Engineer: What sort of surface does this 80-residue minibinder cover on its target, isoform 2 of DNA-directed RNA polymerase III subunit RPC3?

The target sequence is: MTQAEIKLCSLLLQEHFGEIVEKIGVHLVRTGSQPLRVIAHDTKASLDQVKKALCVLIHHNLVLYHVHKRGVVEYEAQCSRVLRMLRYPRYIYTTKTLYGDTGELIVEELLLNGKMTMSAVVKKVADRLTETMEDGKTMDYAEVSNAFVRLADTHFVQRCPLVPDTDSSDRGPPPPAPTLVINEKDMYLVPKLSLIGKDFTS

The starting binder is: SLKRLIEIVEAIIEVMKERGEDEAEIRFYEELLRRLRKLKSLSERKLRKIFRFMFLFPFGSDTKEDMEEFYRMIDEEANQ

Backbone model:
């Protein structure tokens, strides 16, 4: 991890998410996997600020969490995931080329919001397309839904894996996800699209 | 802000050179940087438009026309 890479991560996080999220994210990029209280102490941010920043970063797939023995949770940022944001416009352009304006907006919404349910994406995209239509006309939700299914079938969007409920062979109960994690069913994200060419990830 | 956009483009160039990225992509960002430095100021709406689209299209054959139009827009703004 070079100083230039850390500076670029800082600038991108600040531009997309603001100063508080940038402070927490850069701290994790520099220090690696850390528990919540250590993050709050070392950044001199309130526990509430740290929780909100981590919620955003996890929702945008920039931070992962790990549950260790006795329920200790650590959070880890990856510089490569932050730098992948430089290629998001190429993802959007390629989707438009292959799947048209509806596909473009679907991928754009997911990239801008990190994770969304299919119903939320379909509603938001249909509303945006309706804004470009004649007064009194609306975009058909089914048309947007069909475009979404095509993108999922071709792996331009992907269902987020659910955290496994239980390992019944384990001695203790499975640890719960942290409360700051939003864990809704049928969330989708845009995966790394290797066919679009090289990104900044190592 | 325009200053922040310039900082981001400078940082992109530095990281790309460290990693030995394609020289044509590096030249795209260097040319963008040269044009941004000519601007005195930029409205927030145009700044967001540049931010959104300049992170979109590194130099490549399939975006050549879009890049020329984008550079024309920046050059016209610099002449204001």
């Amino acid at each position: 991890m070079t100083q230039a890479e850390i500076k670029l991560c800082s600038l991108l996080l600040q531009e997309h998410f603001g100063e508080i999220v940038e402070k927490i994210g850069v701290h994790l990029v520099r220090t690696g996997s850390q528990p919540l209280r250590v993050i709050a102490h070392d950044t001199k941010a309130s526990l509430d600020q740290v929780k909100k920043a981590l919620c955003v970063l996890i929702h945008h797939n920039l931070v992962l969490y790990h549950v260790h023995k006795r329920g200790v949770v650590e959070y880890e940022a990856q510089c490569s995931r932050v730098l992948r944001m430089l290629r998001y416009p190429r993802y959007i352009y390629t989707t438009k080329t292959l799947y048209g304006d509806t596909g473009e907006l679907i991928v754009e919404e997911l990239l801008l919001n990190g994770k969304m349910t299919m119903s939320a994406v379909v509603k938001k995209v249909a509303d945006r397309l309706t804004e470009t239509m004649e007064d009194g006309k609306t975009m058909d939700y089914a048309e947007v839904s069909n475009a979404f299914v095509r993108l999922a079938d071709t792996h331009f969007v992907q269902r987020c894996p659910l955290v496994p409920d239980t390992d019944s062979s384990d001695r203790g109960p499975p640890p719960p996800a942290p409360t700051l994690v939003i864990n809704e069913k049928d969330m989708y994200l845009v995966p790394k699209l290797s066919l679009i060419g090289k990104d900044f990830t190592s | 802000s325009l200053k922040r956009l310039i900082e981001i483009v400078e940082a992109i160039i530095e990281v790309m050179k460290e990693r030995g990225e394609d020289e044509a992509e590096i030249r795209f960002y260097e040319e963008l940087l040269r044009r941004l430095r000519k601007l005195k100021s930029l409205s927030e709406r145009k700044l967001r438009k540049i931010f959104r689209f300049m992170f979109l299209f590194p130099f490549g054959s399939d975006t050549k026309e879009d890049m020329e139009e984008f550079y024309r827009m920046i050059d016209e703004e610099a002449n204001q």

Analyst: A mostly helical one, with leucines bordered by polar and charged side chains. The binder's first helix lies across target A4, L8 and L11, and its third reaches target L86 and P89. Every structure and effect on binding here comes from computation, not experiment. Each mutant is compared with the reference, meaning the best design so far.

Engineer: Is the R4Q mutant worse at binding than the starting design?

Analyst: Yes, it is predicted to be worse. Binder R4, in the first helix, forms a salt bridge with target E15. Neutral glutamine gives that up and only grazes target Q14, which probably explains the loss.

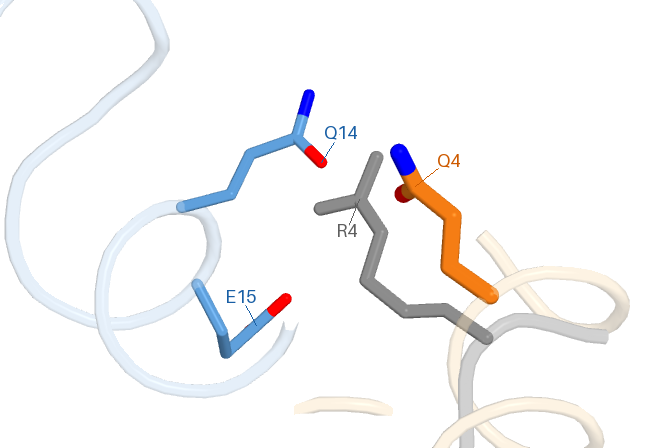
R4Q beside target Q14 and E15, with the old side chain gray, the new one orange and target residues blue. Here and below, any dashes link polar atoms that lie close in one sampled model; some don't hold up in repeat predictions, and the text doesn't count them.

Engineer: How do E7R, F51Y, F55L and L56I together affect the thermodynamic favorability of binding?

Analyst: It is predicted to go up, making this the reference. Binder R7 rests against target L11, which the glutamate hardly reaches. In the third helix, Y51 trades packing against target E15 for a hydrogen bond to target H16. L55 keeps target L86 and P89 but loses L12, while I56 adds target Y93 to its P89 contact. The pose also shifts, and no single replacement can take the credit.

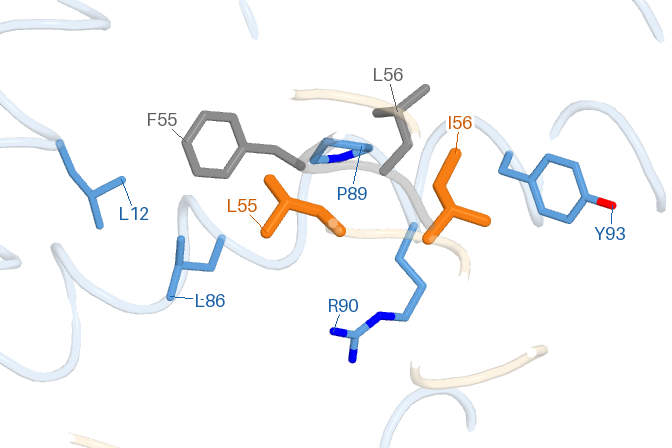
F55L and L56I among target L12, L86, P89, R90 and Y93.

Engineer: Would you expect E18K to help the binder engage?

Analyst: No, it should hinder engagement. Binder E18, late in the first helix, hydrogen-bonds to target T2. Lysine cannot accept such a bond and merely brushes target A4. The binder shifts, and its L55 and I56 lose target P89.

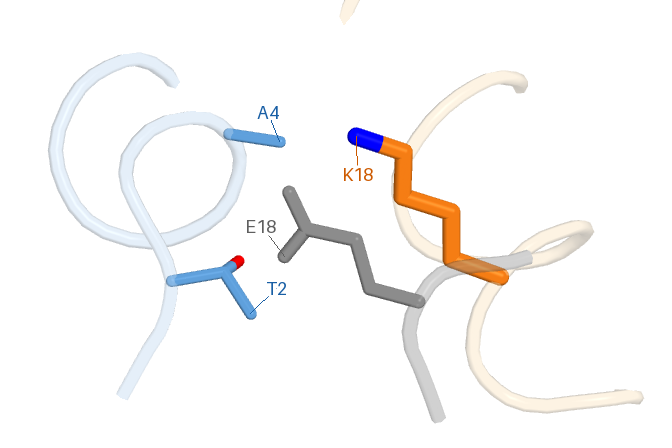
E18K near target T2 and A4.

Engineer: Do I8V and I12A impair binding?

Analyst: Yes, predicted binding is badly impaired. In the reference's first helix, I8 covers target L11 and E15, and I12 meets target L8. Smaller side chains plausibly leave this patch underfilled, but the mutant cannot be placed reliably, so its contacts are unknown.

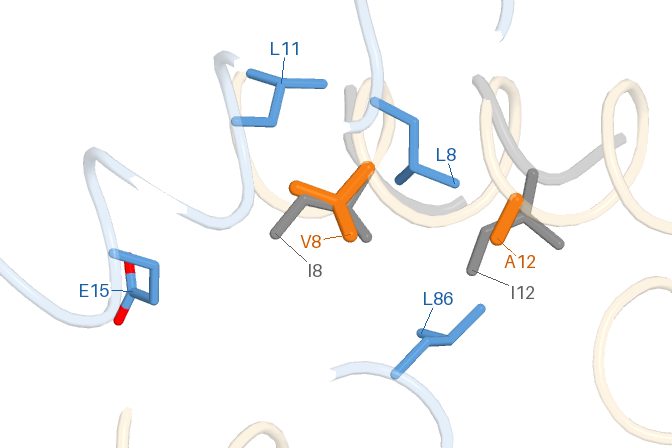
I8V and I12A with target L8, L11, E15 and L86.

Engineer: Would R4L disrupt binding?

Analyst: No, it enhances predicted binding and joins the reference. The salt bridge disappears, but leucine lies against target L11, Q14 and E15. Since glutamine fares poorly here, I infer that the charge is dispensable when nonpolar packing replaces it. Even polar target residues offer carbon stems to pack against.

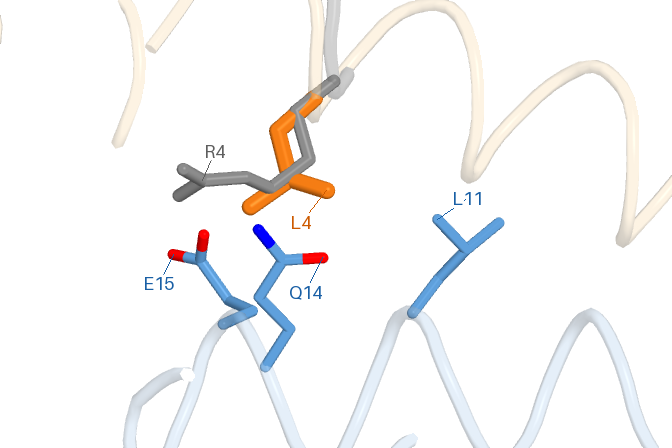
R4L alongside target L11, Q14 and E15.

Engineer: True or false: E25Q with G60A would favor binding.

Analyst: True, as modelled, and both carry forward. Neither binder position 25, in the second helix, nor 60, in a loop, holds a lasting target contact before or after. The contacts don't explain this gain.

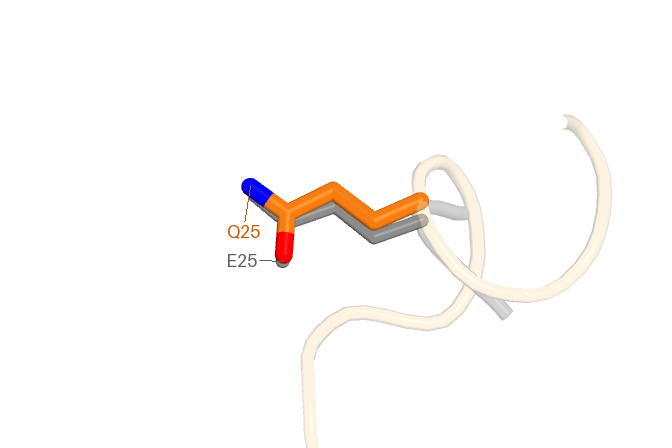
E25Q, with no target residue close enough to draw.

Engineer: Is the E23K mutant worse at binding than this reference?

Analyst: No, their predicted binding is comparable, so the reference stands. This second-helix position has no stable contact with either charge. Binder I12 picks up target F200, to no evident benefit.

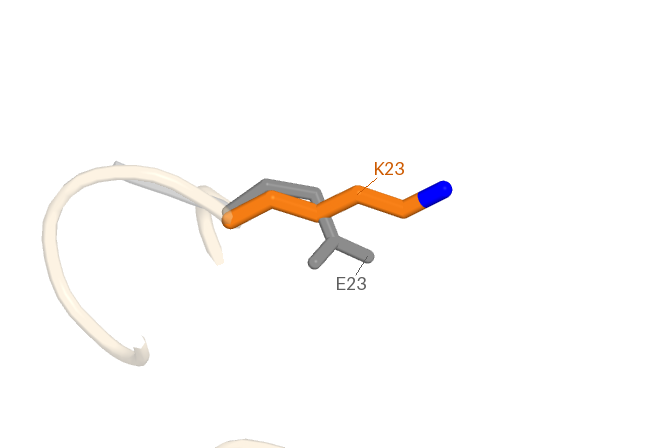
E23K, with no target residue in drawing range.

Engineer: What happens to the favorability of binding with R7Y, A11L, Y51F and D62E?

Analyst: It is computed to fall sharply. Binder Y7 still meets target L11, and E62, in a loop, skims target Y93. Leucine at binder position 11 extends beyond target L8 to A4 and K7, while F51 lacks the hydroxyl to bond with target H16. Binder L4 and I8 also lose target E15. Crowding and the missing bond are both plausible causes.

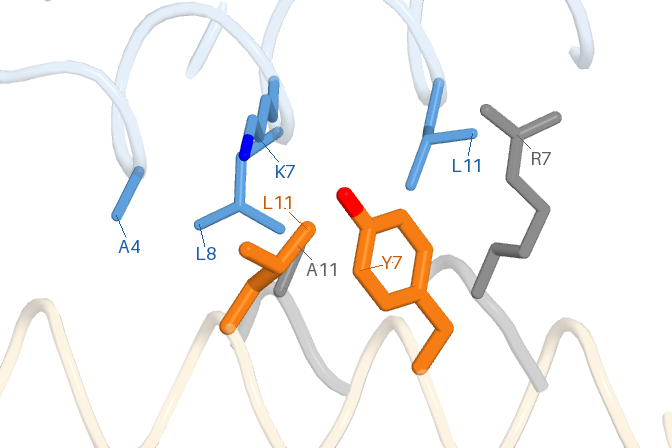
A11L and R7Y facing target A4, K7, L8 and L11.

Engineer: Would you expect F59D to help engagement?

Analyst: No, I'd expect it to hinder. Binder F59, in the third helix, leans on target R90 and D199. Aspartate gains a salt bridge to that arginine but loses the D199 contact. The charge pair apparently cannot replace the ring's broad surface, perhaps partly because target D199 is also negative.

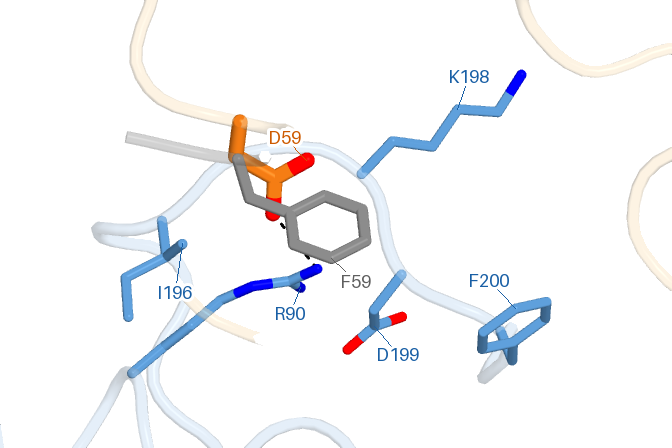
F59D amid target R90, I196, K198, D199 and F200.

Engineer: Does combining A11L, E18R, E21D and F59Y impair binding?

Analyst: Yes, severely, according to the prediction. The new leucine again reaches target A4 and K7, and R18 touches target T2 without the hydrogen bond. Loop residue D21 exchanges target F200 for a salt bridge to target R90, and Y59 meets target P89, R90 and Y93. The pose moves, and binder L55 loses its packing and its backbone hydrogen bond to target R90. New contacts seem to come at the expense of established ones.

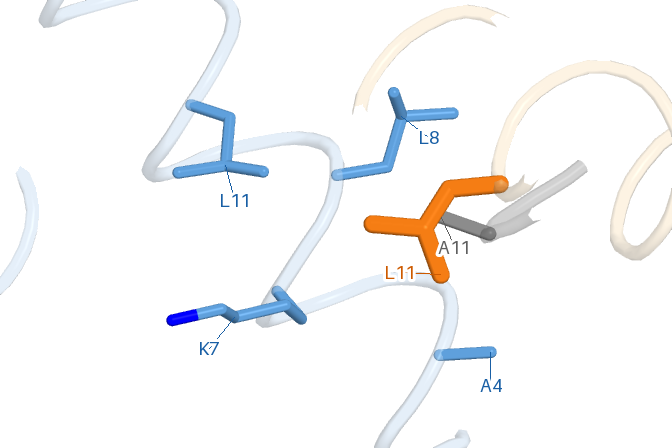
A11L next to target A4, K7, L8 and L11.

Engineer: Would Y29F disrupt binding?

Analyst: No, modelled binding looks undisturbed. Neither ring at this second-helix position stays in touch with the target. Binder I12 and F59 gain contact with target F200, but the reference is unchanged.

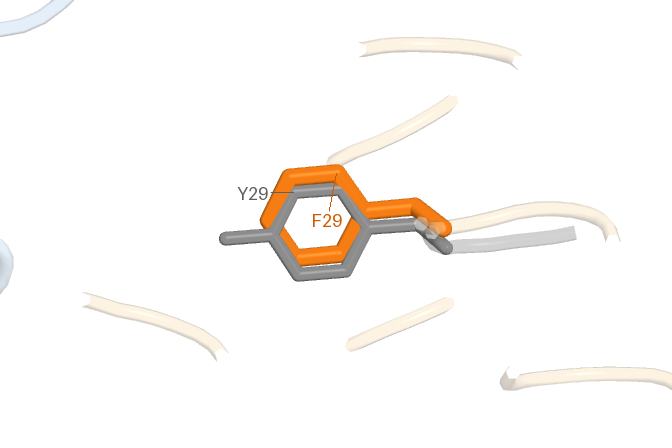
Y29F, with no target residue near enough to appear.

Engineer: True or false: E14K, V15L, E18P and I56L would favor binding.

Analyst: False; they are predicted to disfavor it strongly. Binder V15 nestles among target A4, E5, L8 and F200, whereas leucine only grazes the first three. K14 loses target A4, P18 loses target T2, and the pose shifts, though L56 keeps target P89 and Y93. Proline may also distort the first helix, but the effects aren't separable.

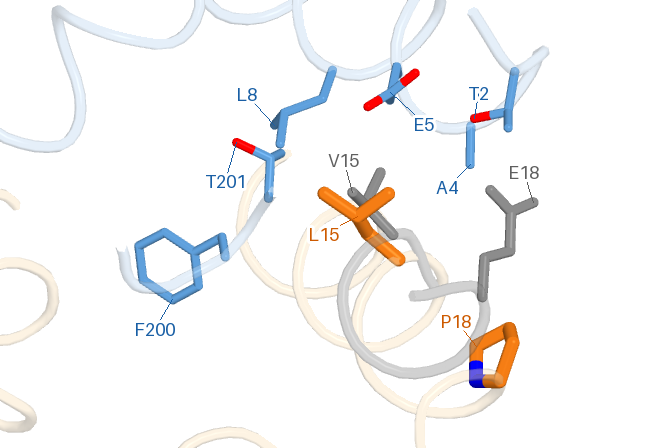
V15L and E18P with target T2, A4, E5, L8 and F200.

Engineer: Does the F57Y mutant bind worse than the reference?

Analyst: No, they're computed to be comparable, and F57 stays. Although it belongs to the binder's third helix, neither side chain settles against the target, so the added hydroxyl has no steady partner there.

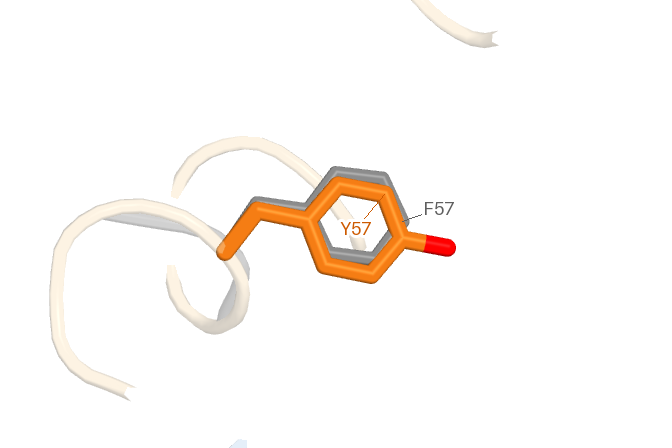
F57Y, with no target residue close enough to show.

Engineer: How does E14A affect the favorability of binding?

Analyst: It is essentially unaffected in the prediction, so E14 remains. Glutamate rests on target A4, which alanine scarcely reaches, and binder I12 gains target F200. The A4 contact from this position probably contributes little.

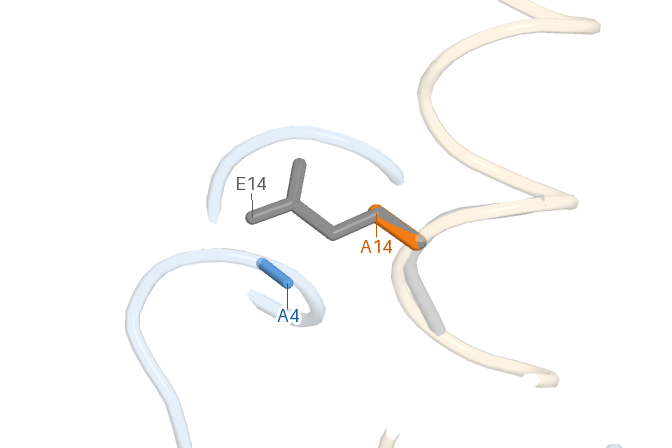
E14A opposite target A4.

Engineer: Should A11Y, M16L, I56W and F59Y help the binder engage?

Analyst: No, they are expected to hinder it greatly. Binder L16 and W56 keep their positions' partners. Y59 hydrogen-bonds to target R90, while binder L55 loses its backbone bond there. Y11 spreads over target A4, K7, L8 and L11, and binder R7 comes near the similarly charged target K7. Enlarging binder A11 again accompanies a large drop, suggesting limited room, though it never changes alone.

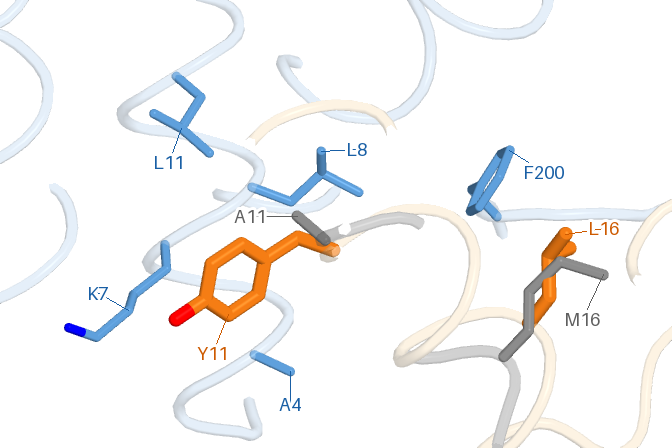
A11Y and M16L beside target A4, K7, L8, L11 and F200.

Engineer: Do L4H, V15A, L55F and F59W impair binding?

Analyst: Yes, modelled binding is far weaker. Binder H4 keeps leucine's partners and adds a hydrogen bond to the backbone of target L11. F55 retains its position's contacts, and W59 trades target D199 for Y93 and I196. However, A15 hardly reaches the site valine fills, binder I8 loses target E15, and Y51 loses its bond to target H16. Those losses may outweigh the additions.

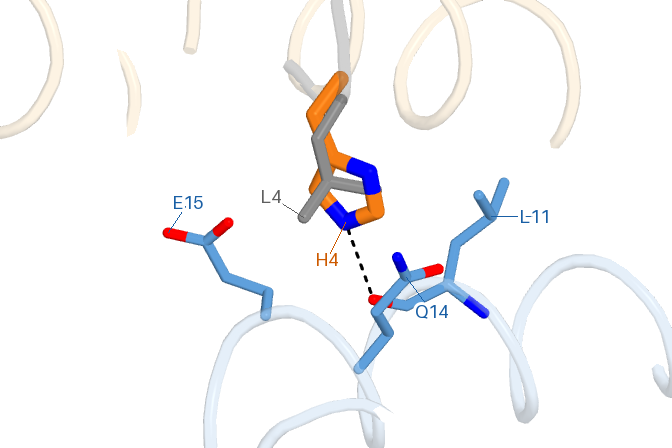
L4H near target L11, Q14 and E15.

Engineer: Would R7Q, E18L, F59L and T63V disrupt binding?

Analyst: Yes, binding is predicted to suffer. Binder Q7 still meets target L11, and loop position 63 remains without a steady partner. L18 cannot hydrogen-bond to target T2, and L59 keeps target R90 but loses D199. Either loss could matter, and a new salt bridge from binder R52 to target E108 doesn't rescue the mutant.

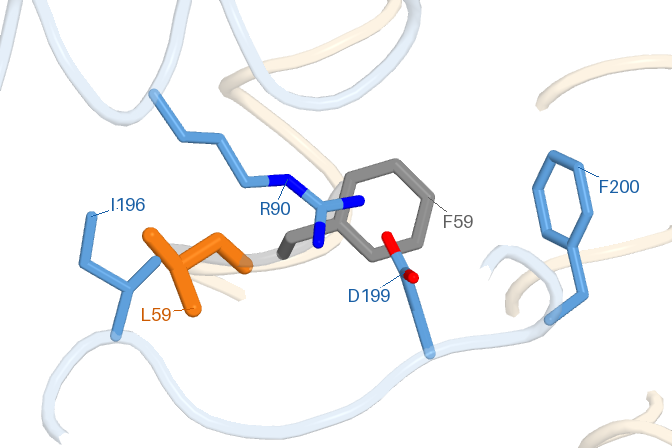
F59L among target R90, I196, D199 and F200.

Engineer: True or false: I8F, V15F, R19W and I56F would favor binding.

Analyst: False; predicted binding is much worse, with a placement too uncertain to read contacts from. In the reference, R19 forms a salt bridge with target E5 and a hydrogen bond to the backbone of target F200. Tryptophan removes that charge, and three new phenylalanines may overfill sites occupied by compact, branched side chains.

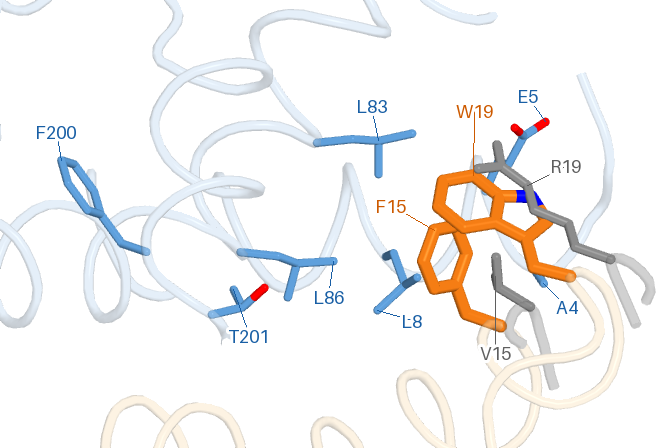
V15F and R19W with target A4, E5, L8, L83, L86 and F200.

Engineer: Which design comes out best overall?

Analyst: The one carrying R4L, E7R, E25Q, F51Y, F55L, L56I and G60A. It is predicted to bind far better than the start, with a confidently modelled interface.

Its sequence is: SLKLLIRIVEAIIEVMKERGEDEAQIRFYEELLRRLRKLKSLSERKLRKIYRFMLIFPFASDTKEDMEEFYRMIDEEANQ

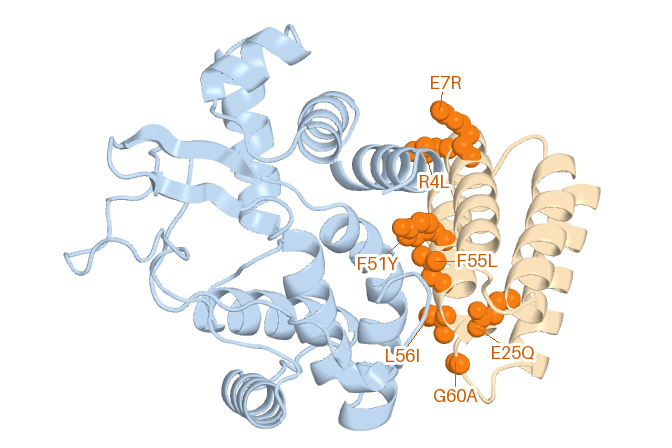
The whole final complex, with the target pale blue, the binder pale orange and side chains that differ from the start as orange spheres.

Engineer: So what does this target want from a binder?

Analyst: The predictions favor a closely fitted nonpolar face on the first helix: leucine at 4, isoleucines at 8 and 12, alanine at 11 and valine at 15, covering target A4, L8, L11 and their neighbors. Beside these, binder M16 meets target F200, E18 hydrogen-bonds to target T2 and R19 pairs with target E5. On the third helix they favor tyrosine at 51 for target H16, aliphatic side chains at 55 and 56 around target P89, and phenylalanine at 59 against target R90. Single replacements support the choices at 4, 18 and 59; the rest depend on contacts and grouped replacements.

The predictions argue against bulk at 11, shrinking 8 and 12 together, resizing 15, giving up the hydrogen bond at 18, or trading the ring at 59 for a negative charge.